# Edits to a nanobody against a Bacteroidales transcriptional repressor

The target is a transcriptional repressor from Bacteroidales, or possibly one domain of it.

Target sequence: MNQIETILTGAGVNPTAMRMLIYREICRIGGAFSLNDIEQGLETVDKSTIFRALTLFLEKGLLHEIDDGSACRKYCRSSHVHFTCIRCHRTICLDDVKIPTLVIPEGFKVDEVNCVVRGICPECVEHL

Starting nanobody, numbered sequentially along the chain: EVQLQESGGGLVQAGGSLRLSCAASGSISGIINMGWYRQAPGKQREVVAVITSRGIANYVDSVKGRFTISRDNAKNTVYLQMNSLKPEDTAVYYCNVLFDGPEPTDEWGKGTLVTVSS

Predicted complex (target, then binder):
């Protein structure tokens, strides 16, 4: 059993060929991605099929949604600090940066922490 | 390299409880699933419980209602609370951690023996 099949079955996802294909493409992208990124890599798979798989993966806890302020939905496999460039609008995973510890008042039930830093990425800084 | 350190196994009477833990340390790029597997003598290793990075747990039917998997992502540690233990739960219990990357990989713990006497 390959690792993708193991990941899906462990999360309670029936590992159909299509779901494994989509998850493999997520792995190849390697960071933050959108539905359009998957579609560009999987030319034979339509948007509705990709959308249903991403929705299932999000529901089963295999994905985190990134709130970077953009109009398109973005996802990541892990909870990281993300950086959004205000010039090129790319969202980059900052793997080595830890999400800050937050002291949340009693009575609040935290579901998710979404940490996005906005600024100018190294490539865009070079063109100032 | 990643290292997995298991603890919490031992001998317990039927109906008793044990809590296993497994901490991952070293060069950790990202953890997807963490889980517990077990292998009784002469049998294939089987899944016991798996928990995703968002804390969603899945169990084999034989342990539902008795075992609880949890994780502490800040410590890269997974736990298995085993209650109402039965002799058939006797096995070596292995921690498994799945890492993200272009080609996902895993690591296994060395195993910890759980013996449940009748």
């Amino acid at each position: 059993m390959n690792q993708i099949e193991t990941i899906l079955t462990g999360a309670g996802v029936n590992p159909t060929a299509m779901r494994m294909l989509i998850y493999r493409e997520i792995c190849r992208i390697g960071g933050a991605f959108s539905l359009n990124d998957i579609e560009q890599g999987l030319e034979t798979v339509d948007k509705s099929t990709i959308f249903r798989a991403l929705t299932l993966f999000l529901e089963k806890g295999l994905l985190h949604e990134i709130d970077d302020g953009s109009a398109c939905r973005k996802y990541c496999r892990s909870s990281h600090v993300h950086f959004t460039c205000i010039r090129c609008h790319r969202t980059i995973c900052l793997d080595d940066v830890k999400i800050p510890t937050l002291v949340i008042p009693e009575g609040f039930k935290v579901d998710e922490v979404n940490c996005v830093v906005r600024g100018i990425c190294p490539e865009c800084v070079e063109h100032l | 390299e990643v290292q997995l350190q298991e603890s919490g196994g031992g001998l317990v009477q039927a109906g008793g409880s044990l809590r296993l833990s497994c901490a991952a340390s070293g060069s950790i790029s990202g953890i997807i699933n963490m889980g517990w597997y077990r292998q009784a003598p002469g049998k294939q290793r089987e899944v016991v419980a798996v928990i995703t990075s968002r804390g969603i747990a899945n169990y084999v039917d034989s342990v539902k209602g008795r075992f609880t998997i949890s994780r502490d992502n800040a410590k890269n540690t997974v736990y298995l609370q085993m209650n109402s233990l039965k002799p058939e739960d006797t096995a070596v219990y292995y921690c498994n951690v799945l890492f993200d990357g272009p080609e996902p990989t895993d690591e296994w713990g060395k195993g910890t023996l759980v013996t449940v006497s009748s």

All structures and binding changes here come from a computer model assessing predicted interfaces, and none is measured.

Step 1. I31P, N58Q and D100N enter the binder together. Ile31 (CDR1) grazes target Ser78, and Asn58 (CDR2) hydrogen-bonds to the backbone of target Gly10 and Ala11. Asp100 (CDR3) lies against target Arg77 and hydrogen-bonds to Ser78. With these edits, the predicted complex seems far more loosely bound. The model finds no reliable pose, and blame cannot be divided among the edits. The starting design remains the incumbent, the best so far.

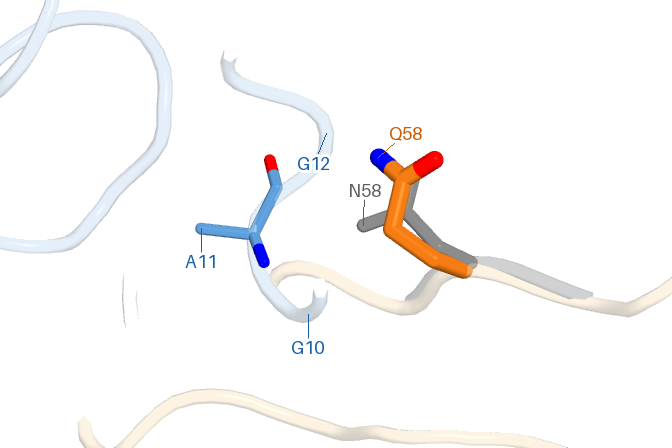
N58Q, overlaid on the earlier pose near target Gly10, Ala11 and Gly12, with the old side chain gray, the new one orange and target residues blue. Dashes in these pictures mark polar contacts in a single prediction; the discussion ignores those that don't recur across predictions.

Step 2. S53Q lengthens the binder's Ser53 in CDR2, which hydrogen-bonds to target His64. If S53Q is introduced, binding is predicted to weaken sharply. No trustworthy pose emerges, so there are no new contacts to read. The longer side chain may be hard to accommodate in this design. Ser53 stays.

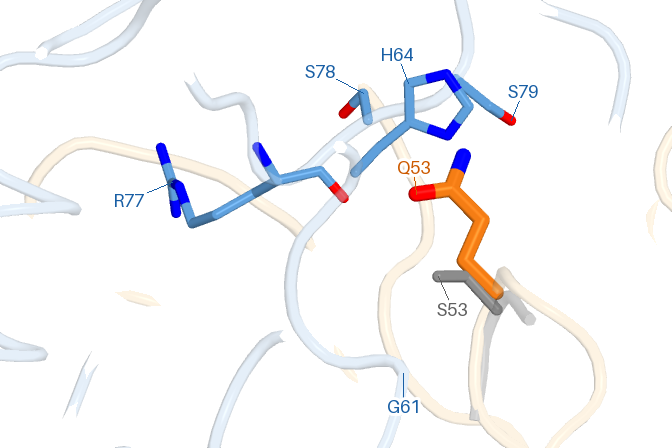
S53Q beside target His64, Arg77, Ser78 and Ser79.

Step 3. N33M replaces the binder's Asn33 in CDR1, which hydrogen-bonds to the backbone of target Ile7. The computed verdict for binding is improvement. Met33 rests on target Ile7, Gly10 and Ala11, and binder Asn58 gains packing against Ala11. This helix face is largely nonpolar, so a flexible hydrophobic side chain probably gains more by covering it than the lost hydrogen bond was worth. The N33M variant becomes the incumbent.

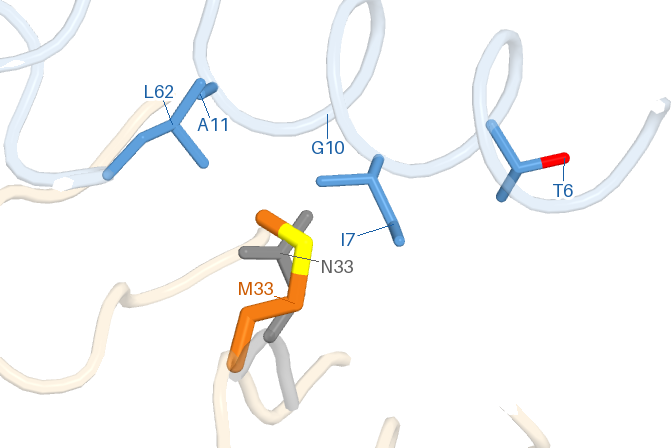
N33M beside target Ile7, Gly10, Ala11 and Leu62.

Step 4. S53Q is applied to the design carrying Met33, again replacing the binder serine that started out bonded to target His64. Judged against the incumbent, the variant's predicted hold on the target is looser. This time there is a pose: Gln53 lies along target Ser78 and Ser79 and hydrogen-bonds to the Ser79 backbone. It makes no bond to His64, and the new contacts may not make up for that. The edit is dropped.

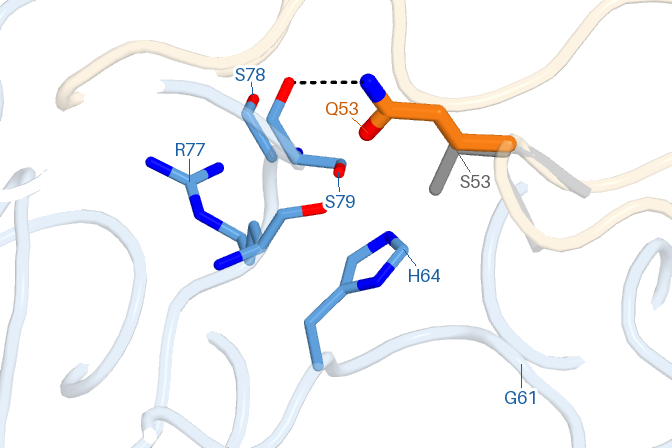
S53Q in the Met33 design, near target His64, Ser78 and Ser79.

Step 5. M33F puts an aromatic ring in place of the binder's Met33, which covers target Ile7, Gly10 and Ala11. Per the model, binding moves downward relative to the incumbent. Phe33 keeps Ile7 and reaches target Leu62, but leaves Gly10 and Ala11. Binder Thr52 and Asn58 also lose their hydrogen bonds to the backbone of target Gly61 and Ala11, respectively. The rigid ring likely fits the helix less well and disturbs its neighbors, so hydrophobicity alone seems insufficient. Met33 stays.

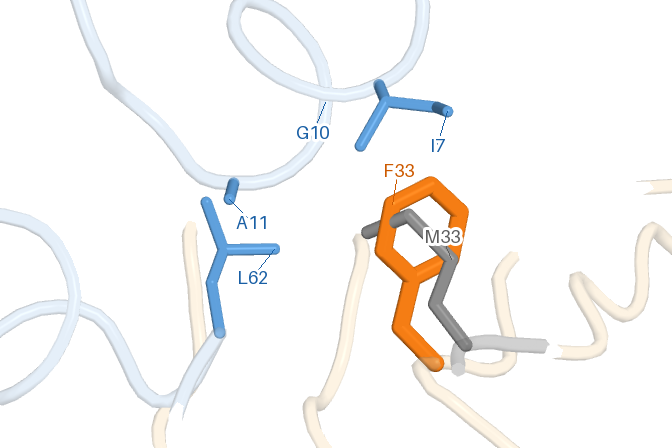
M33F beside target Ile7, Gly10, Ala11 and Leu62.

Step 6. I56H changes the binder's Ile56 in CDR2, which leans on target Lys60 and Gly61 at the end of a helix. Under I56H, the modelled interface becomes neither stronger nor weaker. His56 keeps that packing and adds a hydrogen bond to the backbone of target Glu59. Such a bond may merely replace one made with water, for little net gain. The incumbent stands.

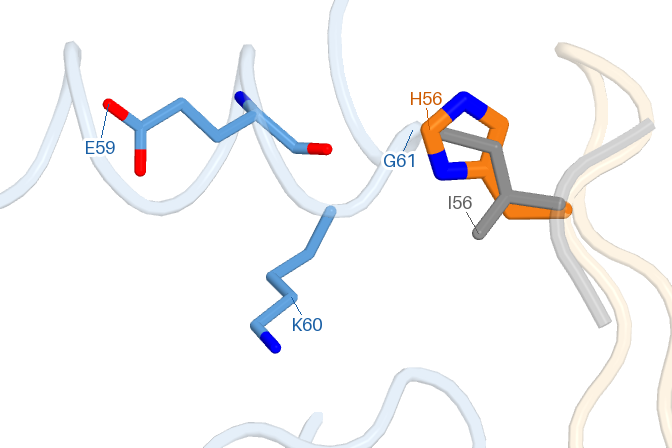
I56H beside target Glu59, Lys60 and Gly61.

Step 7. T52Y enlarges the binder's Thr52 in CDR2, which sits against target Gly61 and hydrogen-bonds to its backbone. With T52Y, the computed complex seems much more loosely bound. The model cannot place the binder with confidence. Threonine's short reach lets it bond to the backbone at close range, and tyrosine probably has neither the room nor the geometry to do so. Thr52 stays.

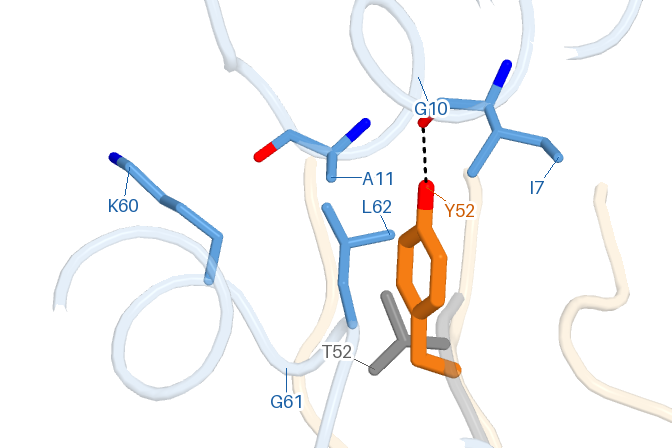
T52Y near target Ala11, Lys60, Gly61 and Leu62.

Step 8. R54G removes the side chain of the binder's Arg54 in CDR2, which hydrogen-bonds to the backbone of target Leu58 and lies across Gly61 and His64. If R54G is introduced, binding is expected to weaken. The Gly54 backbone hydrogen-bonds to target Gly61 and His64, and binder Thr52 gains a bond to the backbone of target Lys60. However, binder Gly101 loses its bond to target Arg77. The rearranged bonds apparently cannot replace arginine's reach and packing surface. Arg54 stays.

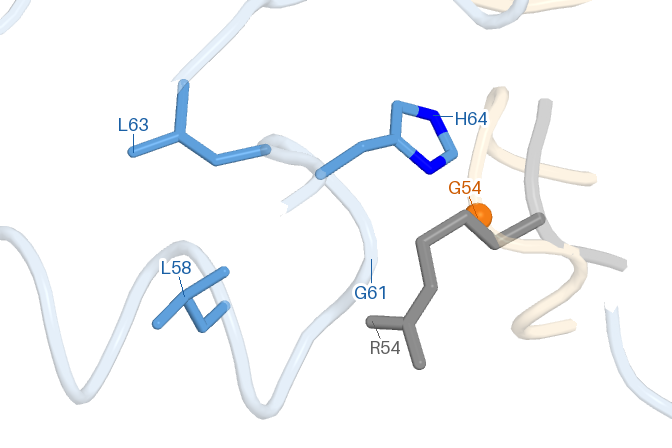
R54G beside target Leu58, Gly61, Leu63 and His64.

Step 9. A57P alters the binder's Ala57 in CDR2, which has no lasting contact with the target. The predicted verdict for binding is essentially no change. Pro57 makes no lasting contact either, and the constraint it puts on the backbone appears to be tolerated without helping. The edit is not kept.

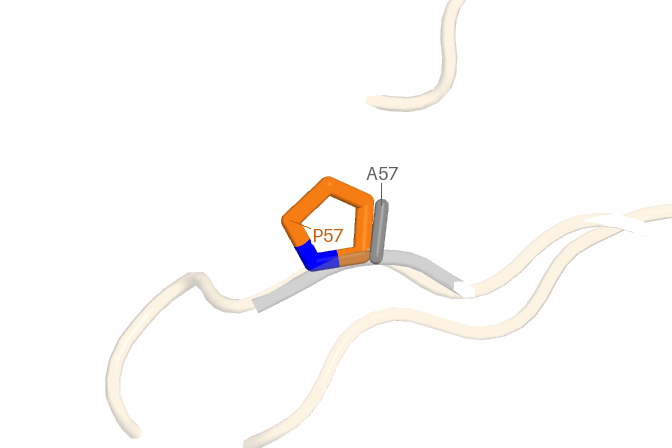
A57P, with no target residue close enough to be drawn.

Step 10. L98Q puts a polar side chain in place of the binder's Leu98 in CDR3, which touches target Ile7. Judged against the incumbent, the variant's modelled hold is firmer. Gln98 still meets Ile7 and adds a hydrogen bond to target Gln3, although binder Asn58 loses its bond to the backbone of target Ala11. Glutamine probably suits this mixed patch because its carbon stem can pack while its amide finds a polar partner. The new incumbent carries N33M and L98Q.

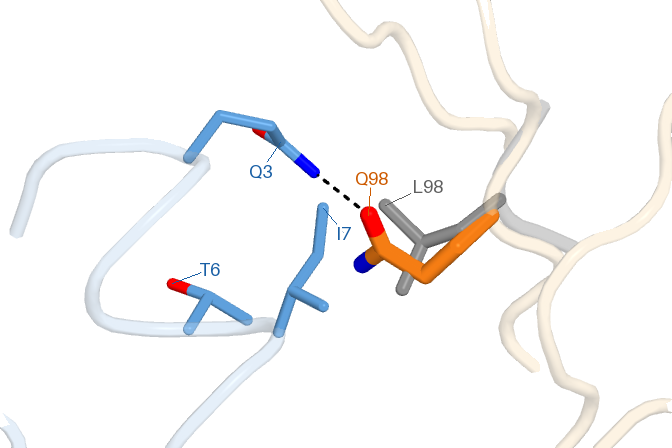
L98Q beside target Gln3, Thr6 and Ile7.

Step 11. I32V, T52I and G101K enter the binder together. Ile32 (CDR1) brushes target Ile7, Tyr23, Leu62 and Arg77. Thr52 bonds to the backbone of target Gly61, and the backbone of Gly101 (CDR3) bonds to Arg77. Per the model, binding moves steeply downward. Val32 rests on Arg77, Lys101 keeps the backbone bond, and Ile52 touches target Ala11 and Gly61 but has no hydroxyl to bond with. Binder Asp100 gains a salt bridge to Arg77, while binder Gln98 loses its bond to target Gln3 and binder Pro104 shifts from target Ile7 to Ile4. The missing hydroxyl is a plausible cause, consistent with T52Y, but no edit is isolated. All are dropped.

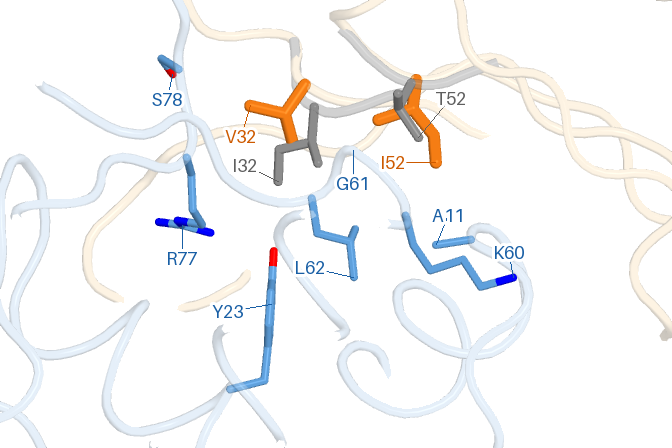
T52I and I32V near target Ala11, Tyr23, Gly61, Leu62 and Arg77.

Step 12. I56V shortens the binder's Ile56, which rests on target Lys60 and Gly61. Under I56V, the predicted interface is about as strong as before. Val56 keeps the same partners, and binder Ile32 settles against target Arg77. Together with I56H, this suggests that position 56 needs only modest packing and accepts varied side chains. The incumbent is unchanged.

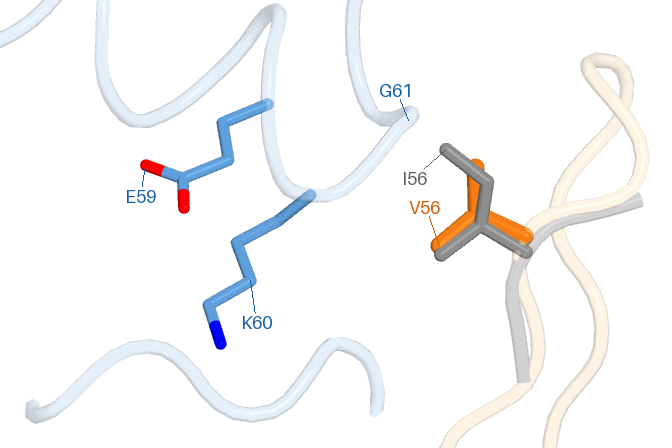
I56V beside target Glu59, Lys60 and Gly61.

Step 13. G101W adds a large ring system at the binder's Gly101, whose backbone hydrogen-bonds to target Arg77. With G101W, the modelled complex seems far more loosely bound. Trp101 loses that bond and finds no stable contact in return. The loop may depend on glycine's small size or backbone freedom. Lysine kept the bond in step 11, but that variant also fared badly in the model. Gly101 stays.

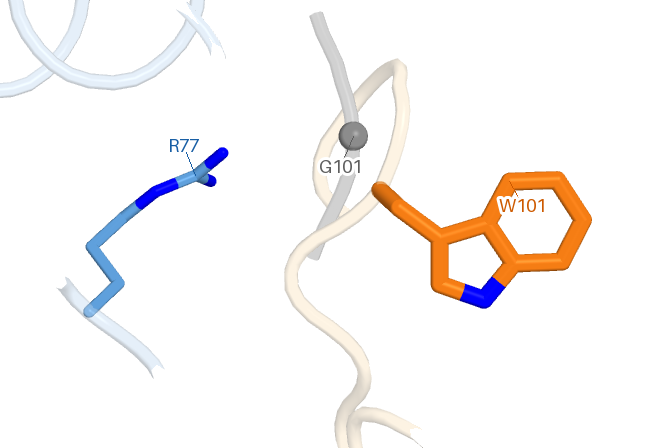
G101W near target Arg77.

Step 14. I32L moves the branch point of the binder's Ile32, which only skims target Ile7, Tyr23, Leu62 and Arg77. If I32L is introduced, binding is predicted to stay about the same. Leu32 packs against Arg77 while binder Asp100 stops doing so, and the gain and loss may simply cancel. The incumbent keeps Ile32.

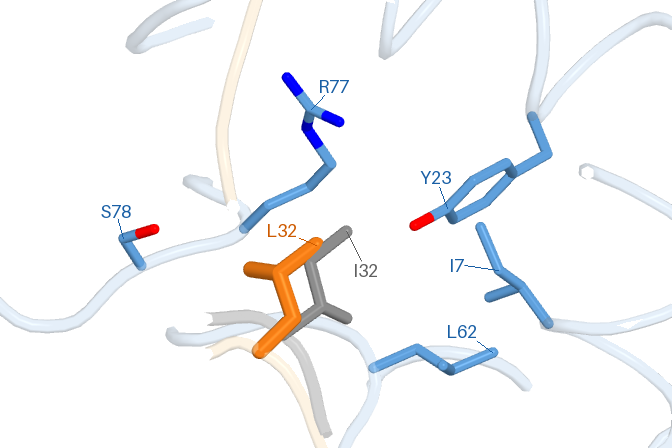
I32L among target Ile7, Tyr23, Leu62, Arg77 and Ser78.

Step 15. V50P replaces the binder's Val50 in CDR2, which sits over target Gly10. The computed verdict for binding is little or no change. Pro50 covers Gly10 too, and binder Ile32 gains packing on target Ile7 and Arg77. Meanwhile, binder Asn58 loses its bond to the Gly10 backbone and binder Gln98 slips off Ile7. These shifts seem to balance, and either compact nonpolar residue appears adequate. Val50 stays.

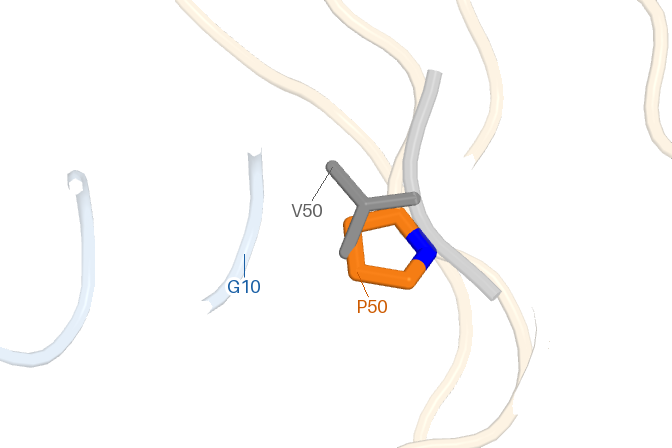
V50P beside target Gly10.

Step 16. I32L, S53Q and P102F enter the binder together. In the incumbent, Ile32 makes only glancing contacts, Ser53 grazes target Arg77 and Ser78, and Pro102 (CDR3) brushes target Cys27, Arg28 and Arg77. Judged against the incumbent, the variant's predicted hold is firmer. Leu32 rests on Arg77, while Gln53 lies on Ser78 and hydrogen-bonds to target His64 and the Ser79 backbone. Phe102 spreads over target Arg28, Ile29 and Gly30 at a helix end. Binder Asp100 trades packing on Arg77 for a salt bridge, and binder Arg54 lifts off target Gly61.

The added surface under Phe102 is a plausible source of the gain, but P102F is never tried alone. By itself, I32L is neutral in the model, and S53Q is unfavorable in earlier designs. Gln53 now reaches His64, unlike in step 4, so its value may depend on its surroundings. All three edits are kept.

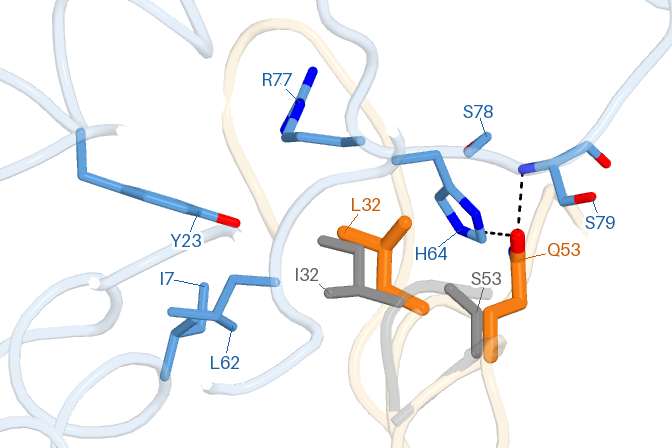
S53Q and I32L near target Leu62, His64, Arg77, Ser78 and Ser79.

The best design overall carries I32L, N33M, S53Q, L98Q and P102F. It is predicted to bind far better than the starting design, with moderate confidence in the modelled interface.

Final sequence: EVQLQESGGGLVQAGGSLRLSCAASGSISGILMMGWYRQAPGKQREVVAVITQRGIANYVDSVKGRFTISRDNAKNTVYLQMNSLKPEDTAVYYCNVQFDGFEPTDEWGKGTLVTVSS

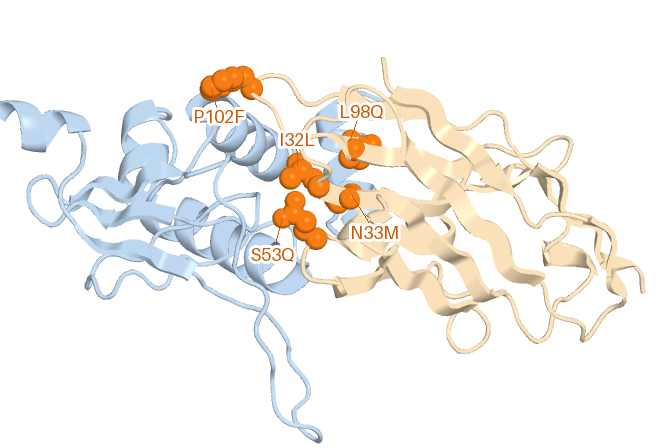
The final complex, with the target pale blue, the binder pale orange and the side chains that differ from the start as orange spheres.

On the target helix running from Gln3 to Ala11, the predictions favor flexible nonpolar cover with polar partners at its edges. Binder Met33 and Val50 supply the cover, while binder Gln98 and Asp106 bond to target Gln3 and binder Asn58 bonds to the backbone of target Gly10.

From target Leu58 to His64, they favor hydrogen-bond donors of the appropriate length. The binder's short Thr52 meets the Gly61 backbone. Its long Arg54 reaches the Leu58 and Leu63 backbones and, in the final model, forms a salt bridge with target Glu112.

At target Arg77 and Ser78, the favored design offers an acidic Asp100 and a small Gly101. Binder Phe102 and Pro104 extend nonpolar contact over target Cys27 to Gly30, though Phe102 and Gln53 are supported only as part of a combination.

Binder positions 50, 56 and 57 tolerate the substitutions tried, as position 32 does leucine. The predictions argue against aromatic bulk at binder positions 33, 52 and 101, against stripping the side chain from Arg54, and against introducing Gln53 on its own.